# Reading a minibinder interface on a bacterial DUF2249 protein

A methionine on one of the target's helices, just after a proline-rich stretch, lies at the centre of this binding site. The target is a bacterial DUF2249 domain-containing protein, and the binder is a helical minibinder of 88 residues.

Target sequence: MSEIKKEPIEVPGATVPFFTYKIGETQYYEFDTSKCGPPEPMVNAMAGLKLIDGPDKKLVMINHKKPMGLLAKIEENYQIEEEALPDGRVKLVFGYKPGASEQAKLDDSHCEG

Starting binder: SILREFRRAFEEEMRRLGIEEDVDEAMEEFYDYFFGGGEEEEAKKKKKKKKLKEKYKTPEALEERKRRMDELFDRMFERLQELLRRAQ

Modelled complex:
């Protein structure tokens, strides 16, 4: 396994460090909120999701708890893969879902009255 | 900071919804609402359930509290999206 050099990146709204790296054609953005209390895991996950504006970008979240409720709110808009880490933490990888921007616009509009 | 603004908005929404509870405990419940999943410690669940029954007294009041908390959490999700838009 080759070593991946992770570079720091500034992310608007983030409260923990973010790092970026590229594997193949995919740019990854990674953060770790496993030692944070509320609302930091939510803040950073949502800040990071704003970076995922195309199929070439993915967000990596490391946390001590699986964000079941957050996943339920966003799974229509993102592809989500999860992995249990050997130390008991969870790693989630969020990707762009084809057609998601059309779906997201409808969800962001006020409800059809 | 976004954390300070979020806490302020959280307190404001609690007042609007008539939720008279400790804000730090409500924020922990917000975390569990979005980051719950899998088994929570039984002692913690039992202690919280007892505390709520003592405060709210009736099943109807507990159900109303649940509805208000769910609304709070969903609104705070939306408020966080707004705060992050402004941080751009």
């Amino acid at each position: 396994m080759s070593e991946i050099k992770k570079e720091p990146i500034e992310v608007p709204g983030a409260t923990v460090p973010f790092f970026t790296y590229k594997i193949g054609e995919t740019q990854y953005y990674e953060f770790d909120t496993s030692k944070c209390g509320p609302p930091e895991p939510m803040v950073n996950a949502m800040a990071g999701l704003k970076l995922i504006d195309g199929p070439d970008k993915k967000l990596v979240m490391i946390n001590h708890k699986k964000p079941m409720g957050l996943l339920a709110k966003i799974e229509e808009n993102y592809q989500i893969e999860e992995e249990a880490l050997p130390d008991g933490r969870v790693k989630l990888v969020f990707g762009y879902k084809p057609g998601a921007s059309e779906q997201a616009k409808l969800d962001d509009s006020h409800c059809e009255g | 900071s976004i954390l300070r603004e979020f806490r302020r908005a959280f307190e404001e929404e609690m007042r609007r919804l008539g939720i008279e509870e400790d804000v730090d405990e409500a924020m922990e419940e917000f975390y569990d609402y979005f980051f719950g999943g899998g088994e929570e410690e039984e002692a913690k669940k039992k202690k919280k359930k007892k505390k709520l029954k003592e405060k709210y007294k009736t099943p109807e009041a507990l159900e109303e509290r649940k509805r208000r908390m769910d609304e709070l959490f969903d609104r705070m999700f939306e408020r966080l999206q707004e705060l992050l838009r402004r941080a751009q």

That methionine is target Met42, contacted by binder Phe30, Phe34, Phe35, Phe77 and Leu80. Every structure and every effect on binding here is computed, not measured. Each mutant is made from the running best and compared with it.

## R4E

Q: What does R4E, a charge reversal in binder helix 1, do?

A: It is predicted to be harmful. Neither arginine nor glutamate holds a steady target contact. Binder Tyr31 loses touch with target His64, but the contacts offer no clear cause.

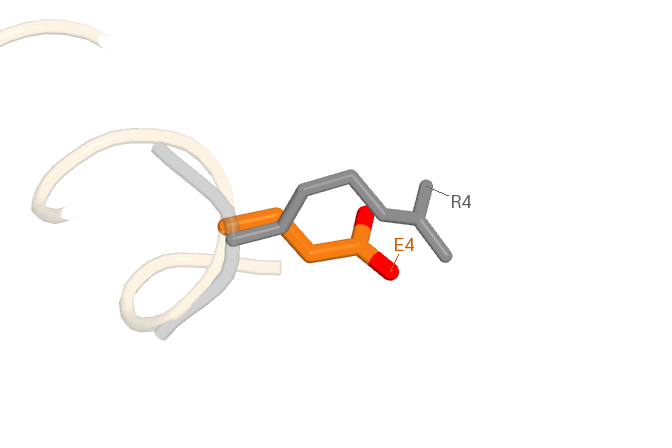
R4E, with no target residue near enough to draw; close-ups show old side chains in gray, new ones in orange and target residues in blue. The close-ups each come from a single predicted structure, whose polar contacts are dashed; the text goes by what most predictions agree on, which may be fewer bonds.

## F6N

Q: How does F6N, also in helix 1, fare?

A: Predicted affinity falls. Asparagine reaches target Pro39 as phenylalanine does, but binder Met27 loses that proline, and binder Tyr31 loses target Pro41 and its hydrogen bond to target Asn63. The aromatic ring may support neighbouring side chains better than a small amide can.

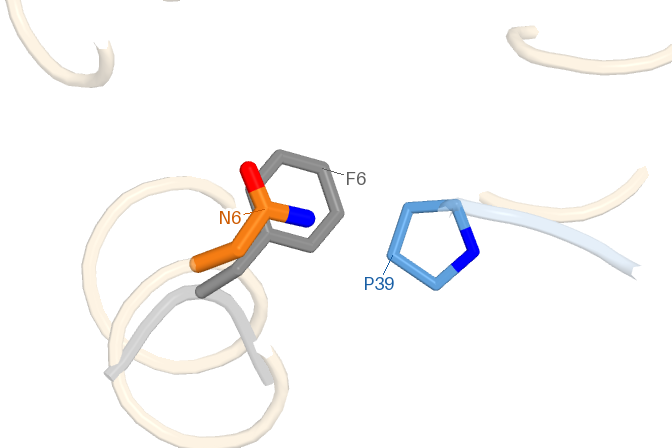
F6N beside target Pro39.

## L84V

Q: What follows from L84V in helix 4?

A: It is predicted to diminish binding. Valine keeps target Met46 and Ala47 and trades target Gly13 for Val43, while binder Met27 loses target Pro39. Leucine's longer reach probably fits this patch better.

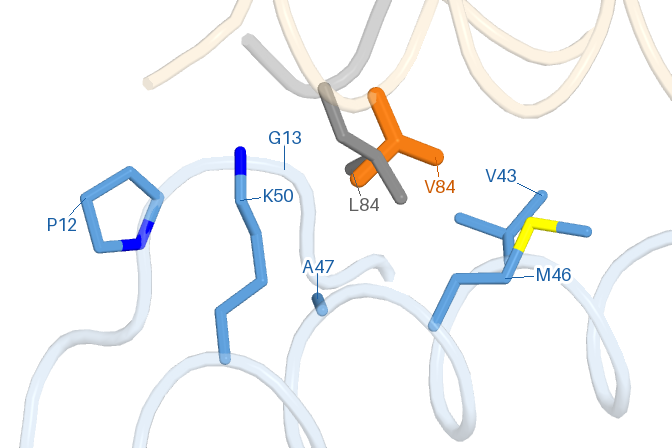
L84V with target Gly13, Val43, Met46 and Ala47.

## L3D

Q: What about L3D in helix 1?

A: It is predicted to be severely damaging. Leucine lies against target Thr15, Pro39 and Glu40, whereas the mutant cannot be placed reliably on the target. Aspartate likely removes nonpolar contact and brings a negative charge close to that glutamate.

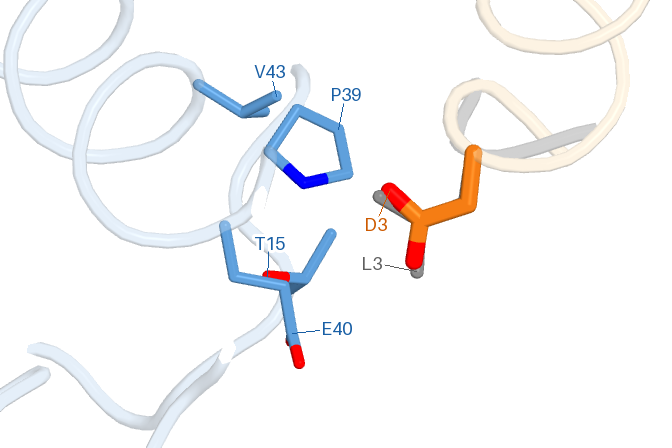
L3D, laid onto the earlier design's pose, near target Thr15, Pro39 and Glu40.

## A87S

Q: How does A87S, near the end of helix 4, compare?

A: It comes out behind in the prediction. Both side chains only graze target Pro12 and Gly13. Binder Leu84 gains a backbone hydrogen bond to target Lys50, and binder Tyr31 loses target His64. Serine's lower helix propensity could matter, but the contacts leave the cause open.

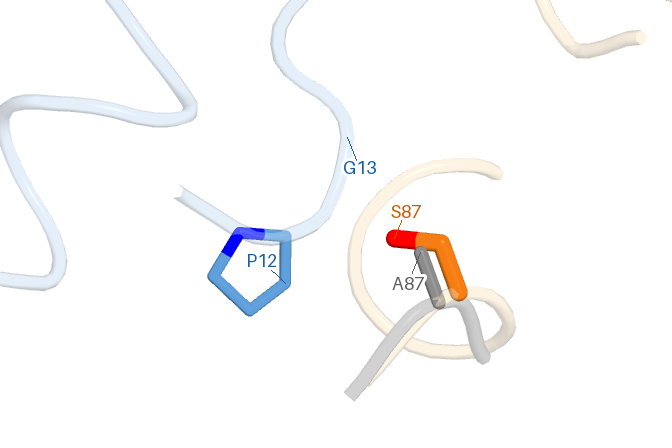
A87S near target Pro12 and Gly13.

## M27W, L80W and Q88W

Q: What happens with M27W in helix 2, L80W in helix 4 and Q88W at the tail?

A: Predicted affinity falls sharply, and no trustworthy pose emerges. The original residues touch target Pro39 (from Met27), Met42, Val43 and Met46 (from Leu80), and Pro12 (from Gln88). The bulky tryptophans may crowd the interface, though none can be blamed individually.

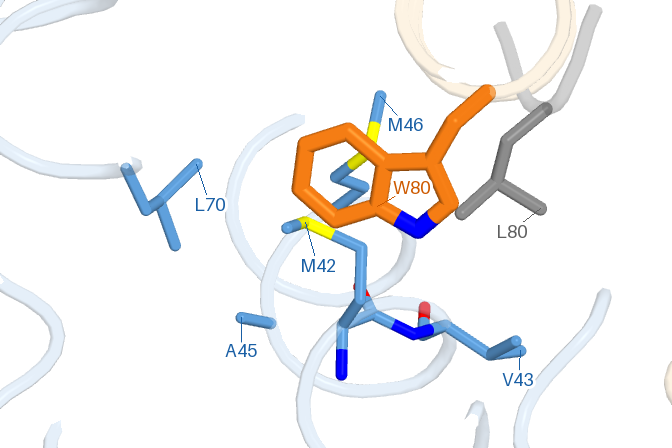
L80W, laid onto the earlier design's pose, with target Met42, Val43 and Met46.

## F35M

Q: What does F35M, at the end of helix 2, do?

A: It is predicted to boost binding and becomes the running best. Methionine keeps target Pro41, Met42 and Pro67 and exchanges target Met61 for Leu70. Binder Tyr31 gains target Pro39 and Met42, although binder Ile2 and Leu3 lose contacts. A flexible nonpolar chain may settle into this pocket more easily than a rigid ring.

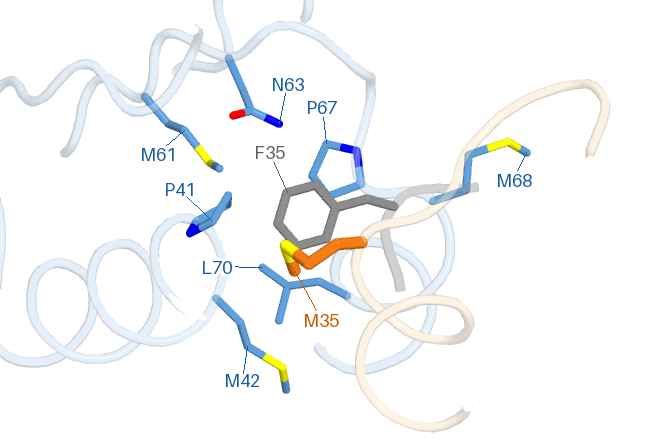
F35M among target Pro41, Met42, Met61, Pro67 and Leu70.

## E39P

Q: How does E39P, in the loop after helix 2, fare?

A: It is predicted to be tolerated, with no clear gain, and is not kept. Neither residue steadily touches the target, though binder Gly36 gains a backbone hydrogen bond to target Lys65. The loop seems to accommodate proline's rigidity.

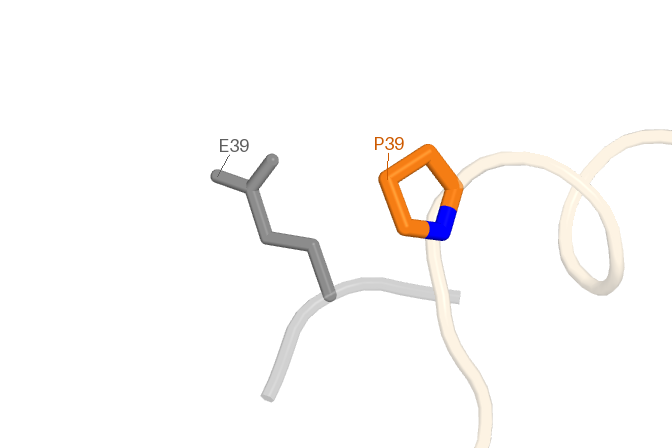
E39P, with the old binder laid onto the new pose and no target residue close enough to draw.

## F77M

Q: What follows from F77M in helix 4?

A: It is predicted to be very harmful. Methionine retains target Met42, Met46 and Lys73 but loses Leu70, as does binder Met35. Binder Tyr31 also loses contacts, while helix 1 gains some. The broad, rigid ring probably fills this part of the interface in a way methionine cannot.

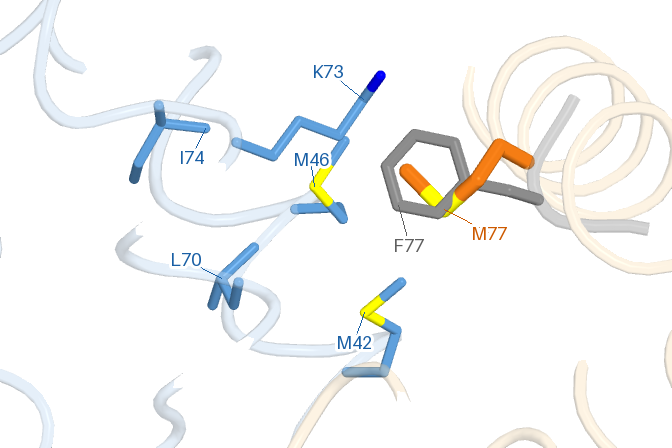
F77M with target Met42, Met46, Leu70 and Lys73.

## Y31Q

Q: What about Y31Q in helix 2?

A: Predicted affinity stays level, so the running best keeps its tyrosine. Glutamine holds target Pro38 and swaps Pro39 and Met42 for Pro41. Binder Ile2 and Leu3 regain their contacts, and binder Phe77 loses target Leu70. An aromatic ring appears dispensable here.

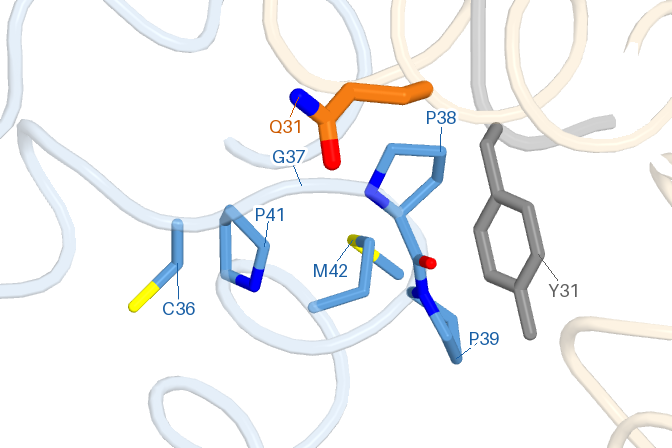
Y31Q near target Pro38, Pro39, Pro41 and Met42.

## F34W

Q: How does F34W in helix 2 compare?

A: It is predicted to be damaging. Tryptophan preserves the contacts with target Met42 and Lys73 and the backbone hydrogen bonds to target Gly69 and Leu70, and also leans on Gly69. However, binder Asp74 loses its salt bridge to target Lys73, and binder Tyr31 loses target Pro39 and Met42. The larger ring may displace its neighbours.

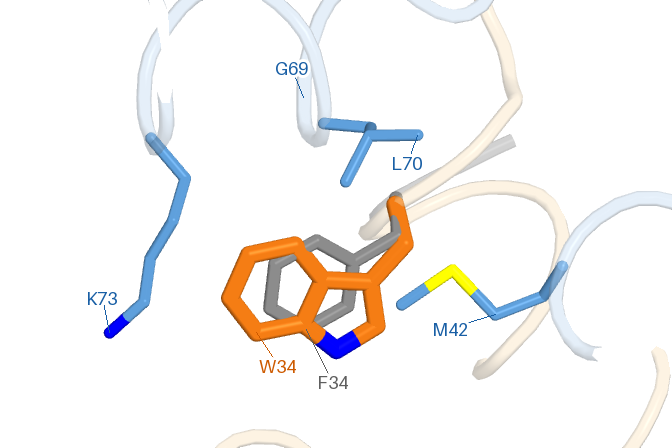
F34W with target Met42, Gly69, Leu70 and Lys73.

## Y31L

Q: What does Y31L do?

A: It is predicted to be harmless but no improvement, and is not carried forward. Leucine keeps target Pro39 and Met42 and gives up Pro38. With tyrosine, glutamine and leucine faring alike, this position seems permissive.

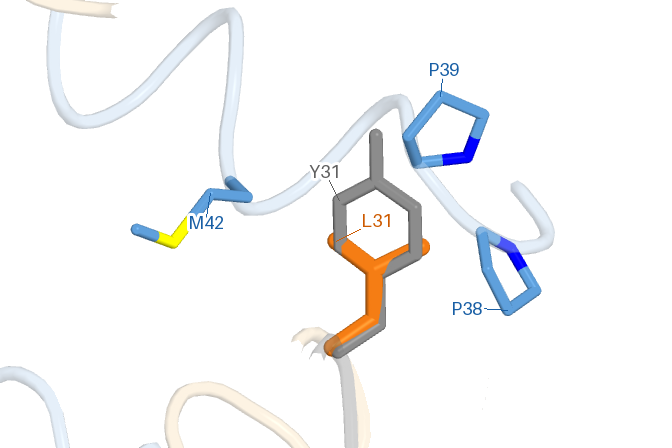
Y31L beside target Pro38, Pro39 and Met42.

## F34V

Q: How does F34V fare?

A: Predicted affinity falls. Valine keeps target Met42 and the backbone hydrogen bonds but no longer reaches target Lys73, and binder Met35 loses target Met42 and Leu70. Since larger and smaller replacements both trail, phenylalanine's size and shape probably suit this spot.

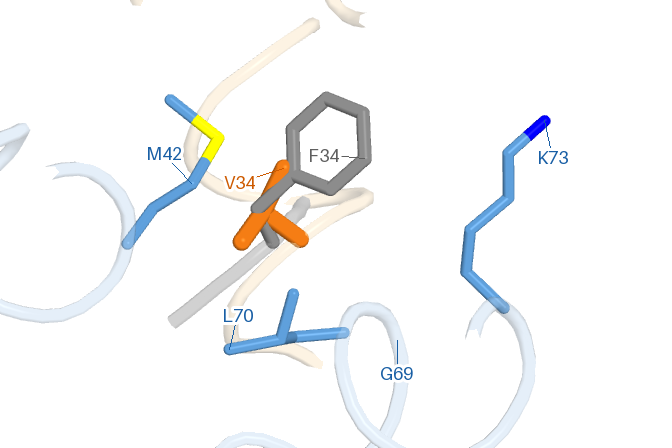
F34V with target Met42, Gly69, Leu70 and Lys73.

## E28R, Y31Q and E54K

Q: What happens when E28R and Y31Q in helix 2 join E54K in helix 3?

A: The set is predicted to be tolerated, without advantage, and is not kept. Arg28 reaches target Pro38, where glutamate has no steady contact. Gln31 again touches target Pro38 and Pro41, and binder position 54 has no steady contact either way. An added contact need not improve the prediction.

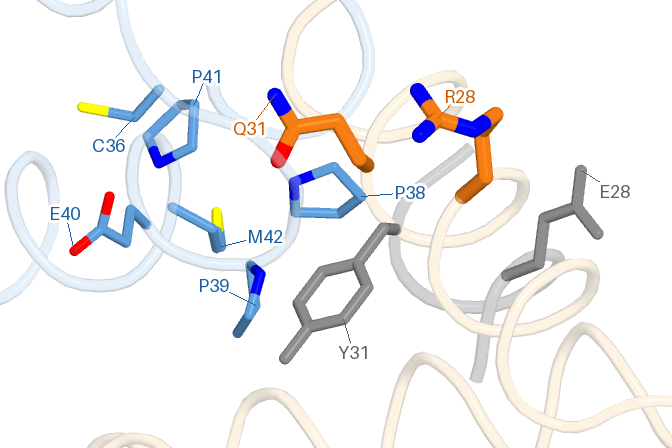
Y31Q and E28R near target Pro38, Pro39, Pro41 and Met42.

## G36M

Q: What follows from G36M, just after helix 2?

A: It is predicted to diminish binding greatly. Glycine brushes target Lys65, Lys66 and Met68, and methionine brushes only the latter two. Binder Met35 loses target Leu70, and binder Tyr31 loses target Met42. These shifts seem small for such a drop; the turn may need backbone angles that glycine adopts most easily.

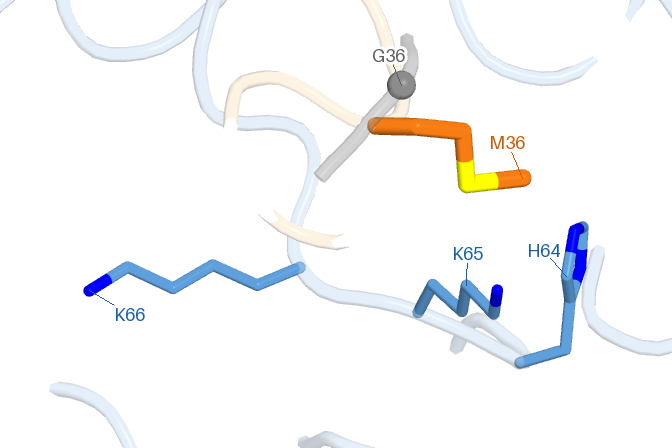
G36M near target His64, Lys65 and Lys66.

## I2T

Q: What about I2T, at the start of helix 1?

A: Predicted affinity is essentially unchanged, and isoleucine stays. In the running best it only skims target Gly13, and threonine has no steady contact, so there seems little to lose.

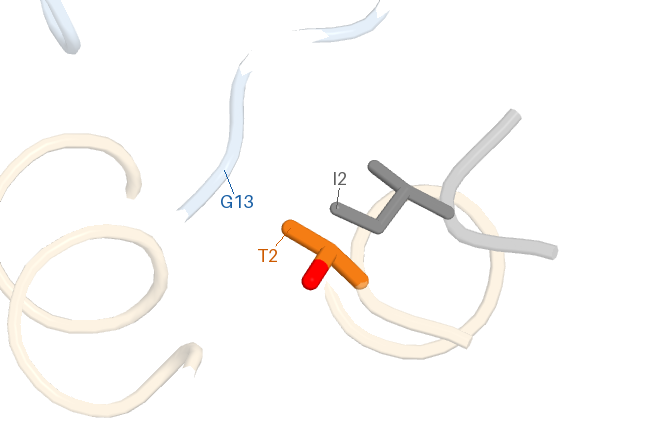
I2T near target Gly13.

## E28R, Y31Q and E39P

Q: How do E28R, Y31Q and E39P fare together?

A: They come out ahead in the prediction, and this mutant becomes the running best. Arg28 gains target Pro38, Gln31 trades target Pro39 and Met42 for Pro41, and binder Pro39 has no steady contact. Binder Ile2 and Leu3 regain the target, while binder Phe77 loses target Leu70.

The same contact changes appear in the neutral E54K combination, so they do not explain the gain. Y31Q and E39P are each neutral alone, and no single mutation can take the credit.

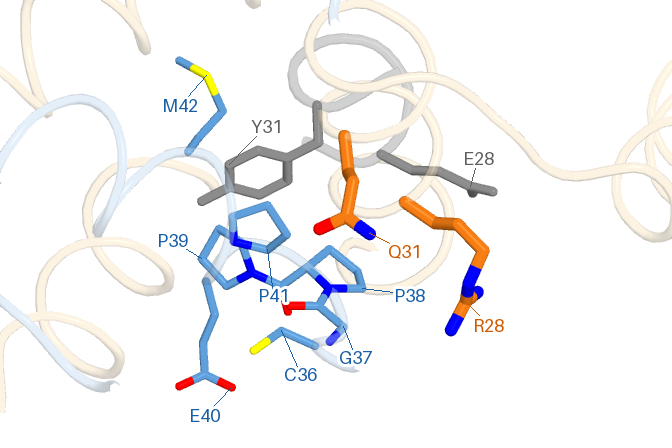
Y31Q and E28R with target Gly37, Pro38, Pro39 and Pro41.

## K48R

Q: What does K48R in helix 3 do?

A: It is predicted to be helpful and joins the running best. Neither side chain steadily touches the target. Elsewhere, binder Gln31 gains a hydrogen bond to the backbone of target Cys36 and contact with target Gly37. Binder Pro39 meets target Lys35, and binder Gly36 loses a backbone hydrogen bond to target His64. The effect is presumably indirect, perhaps through the loop after helix 2.

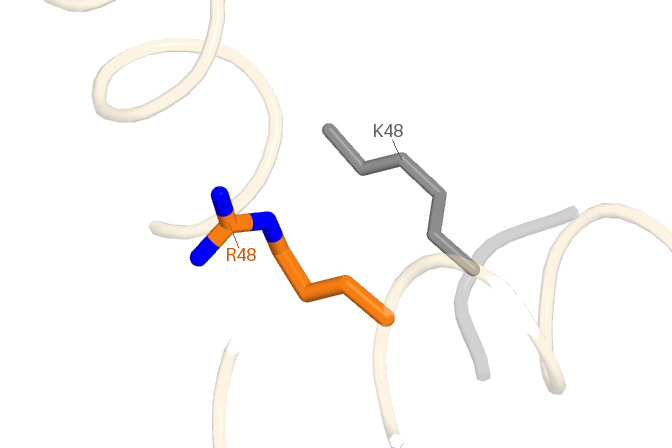
K48R, with no target residue close enough to draw.

## F34W, M35D and F77Y

Q: What happens with F34W, M35D and F77Y together?

A: Predicted affinity falls steeply, and the running best stands. Methionine at 35 touches target Pro41, Met42, Met61, Pro67 and Leu70, but aspartate keeps only Pro41. Trp34 loses target Lys73 and the backbone hydrogen bonds, while Tyr77 keeps phenylalanine's partners. A charge in a nonpolar pocket is a plausible cause, but F34W is unfavorable alone in an earlier design, and the shares cannot be separated.

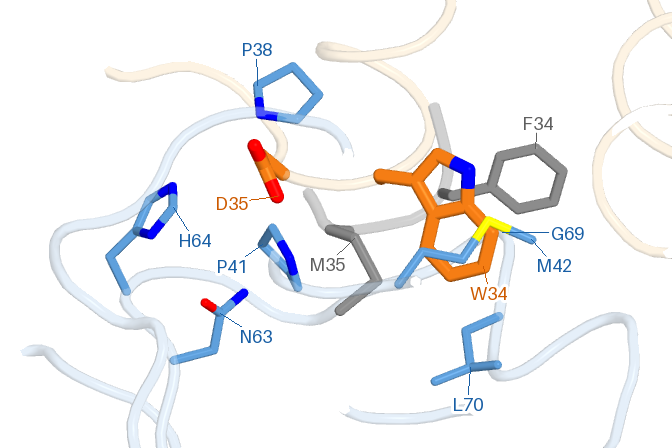
M35D and F34W with target Pro41, Met42, Gly69 and Leu70.

## The overall best design

The best design carries E28R, Y31Q, F35M, E39P and K48R. It comes out far ahead of the start in the prediction, with a confidently modelled interface.

Final binder: SILREFRRAFEEEMRRLGIEEDVDEAMREFQDYFMGGGPEEEAKKKKRKKKLKEKYKTPEALEERKRRMDELFDRMFERLQELLRRAQ

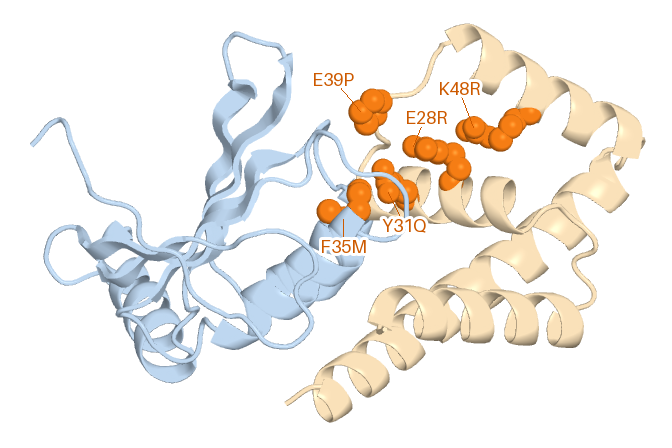
The final complex, with the target pale blue, the binder pale orange and side chains that differ from the start as orange spheres.

## What this target wants

The predictions favor nonpolar cover over target Met42 and its surroundings, with shape chosen position by position. In the binder, that means phenylalanine at 34 and 77, flexible methionine at 35, and leucine at 84 against target Met46 and Ala47. Binder Phe30 and Leu80 also cover the central methionine, though neither is tested alone. Binder Leu3 and Phe6 are favored beside target Pro39.

Polar contacts border this core: backbone hydrogen bonds from binder Phe34 to target Gly69 and Leu70, and a salt bridge from binder Asp74 to target Lys73. Glycine is favored at binder position 36, while positions 2 and 31 accept some variety. Arg28, Gln31 and Pro39 are favored as a set, and arginine at 4 and 48 and alanine at 87 are preferred despite little or no target contact.

The predictions argue against aspartate or asparagine in place of the nonpolar contact residues, a larger or smaller side chain at 34, methionine at 36 or 77, and several tryptophans added to the interface at once.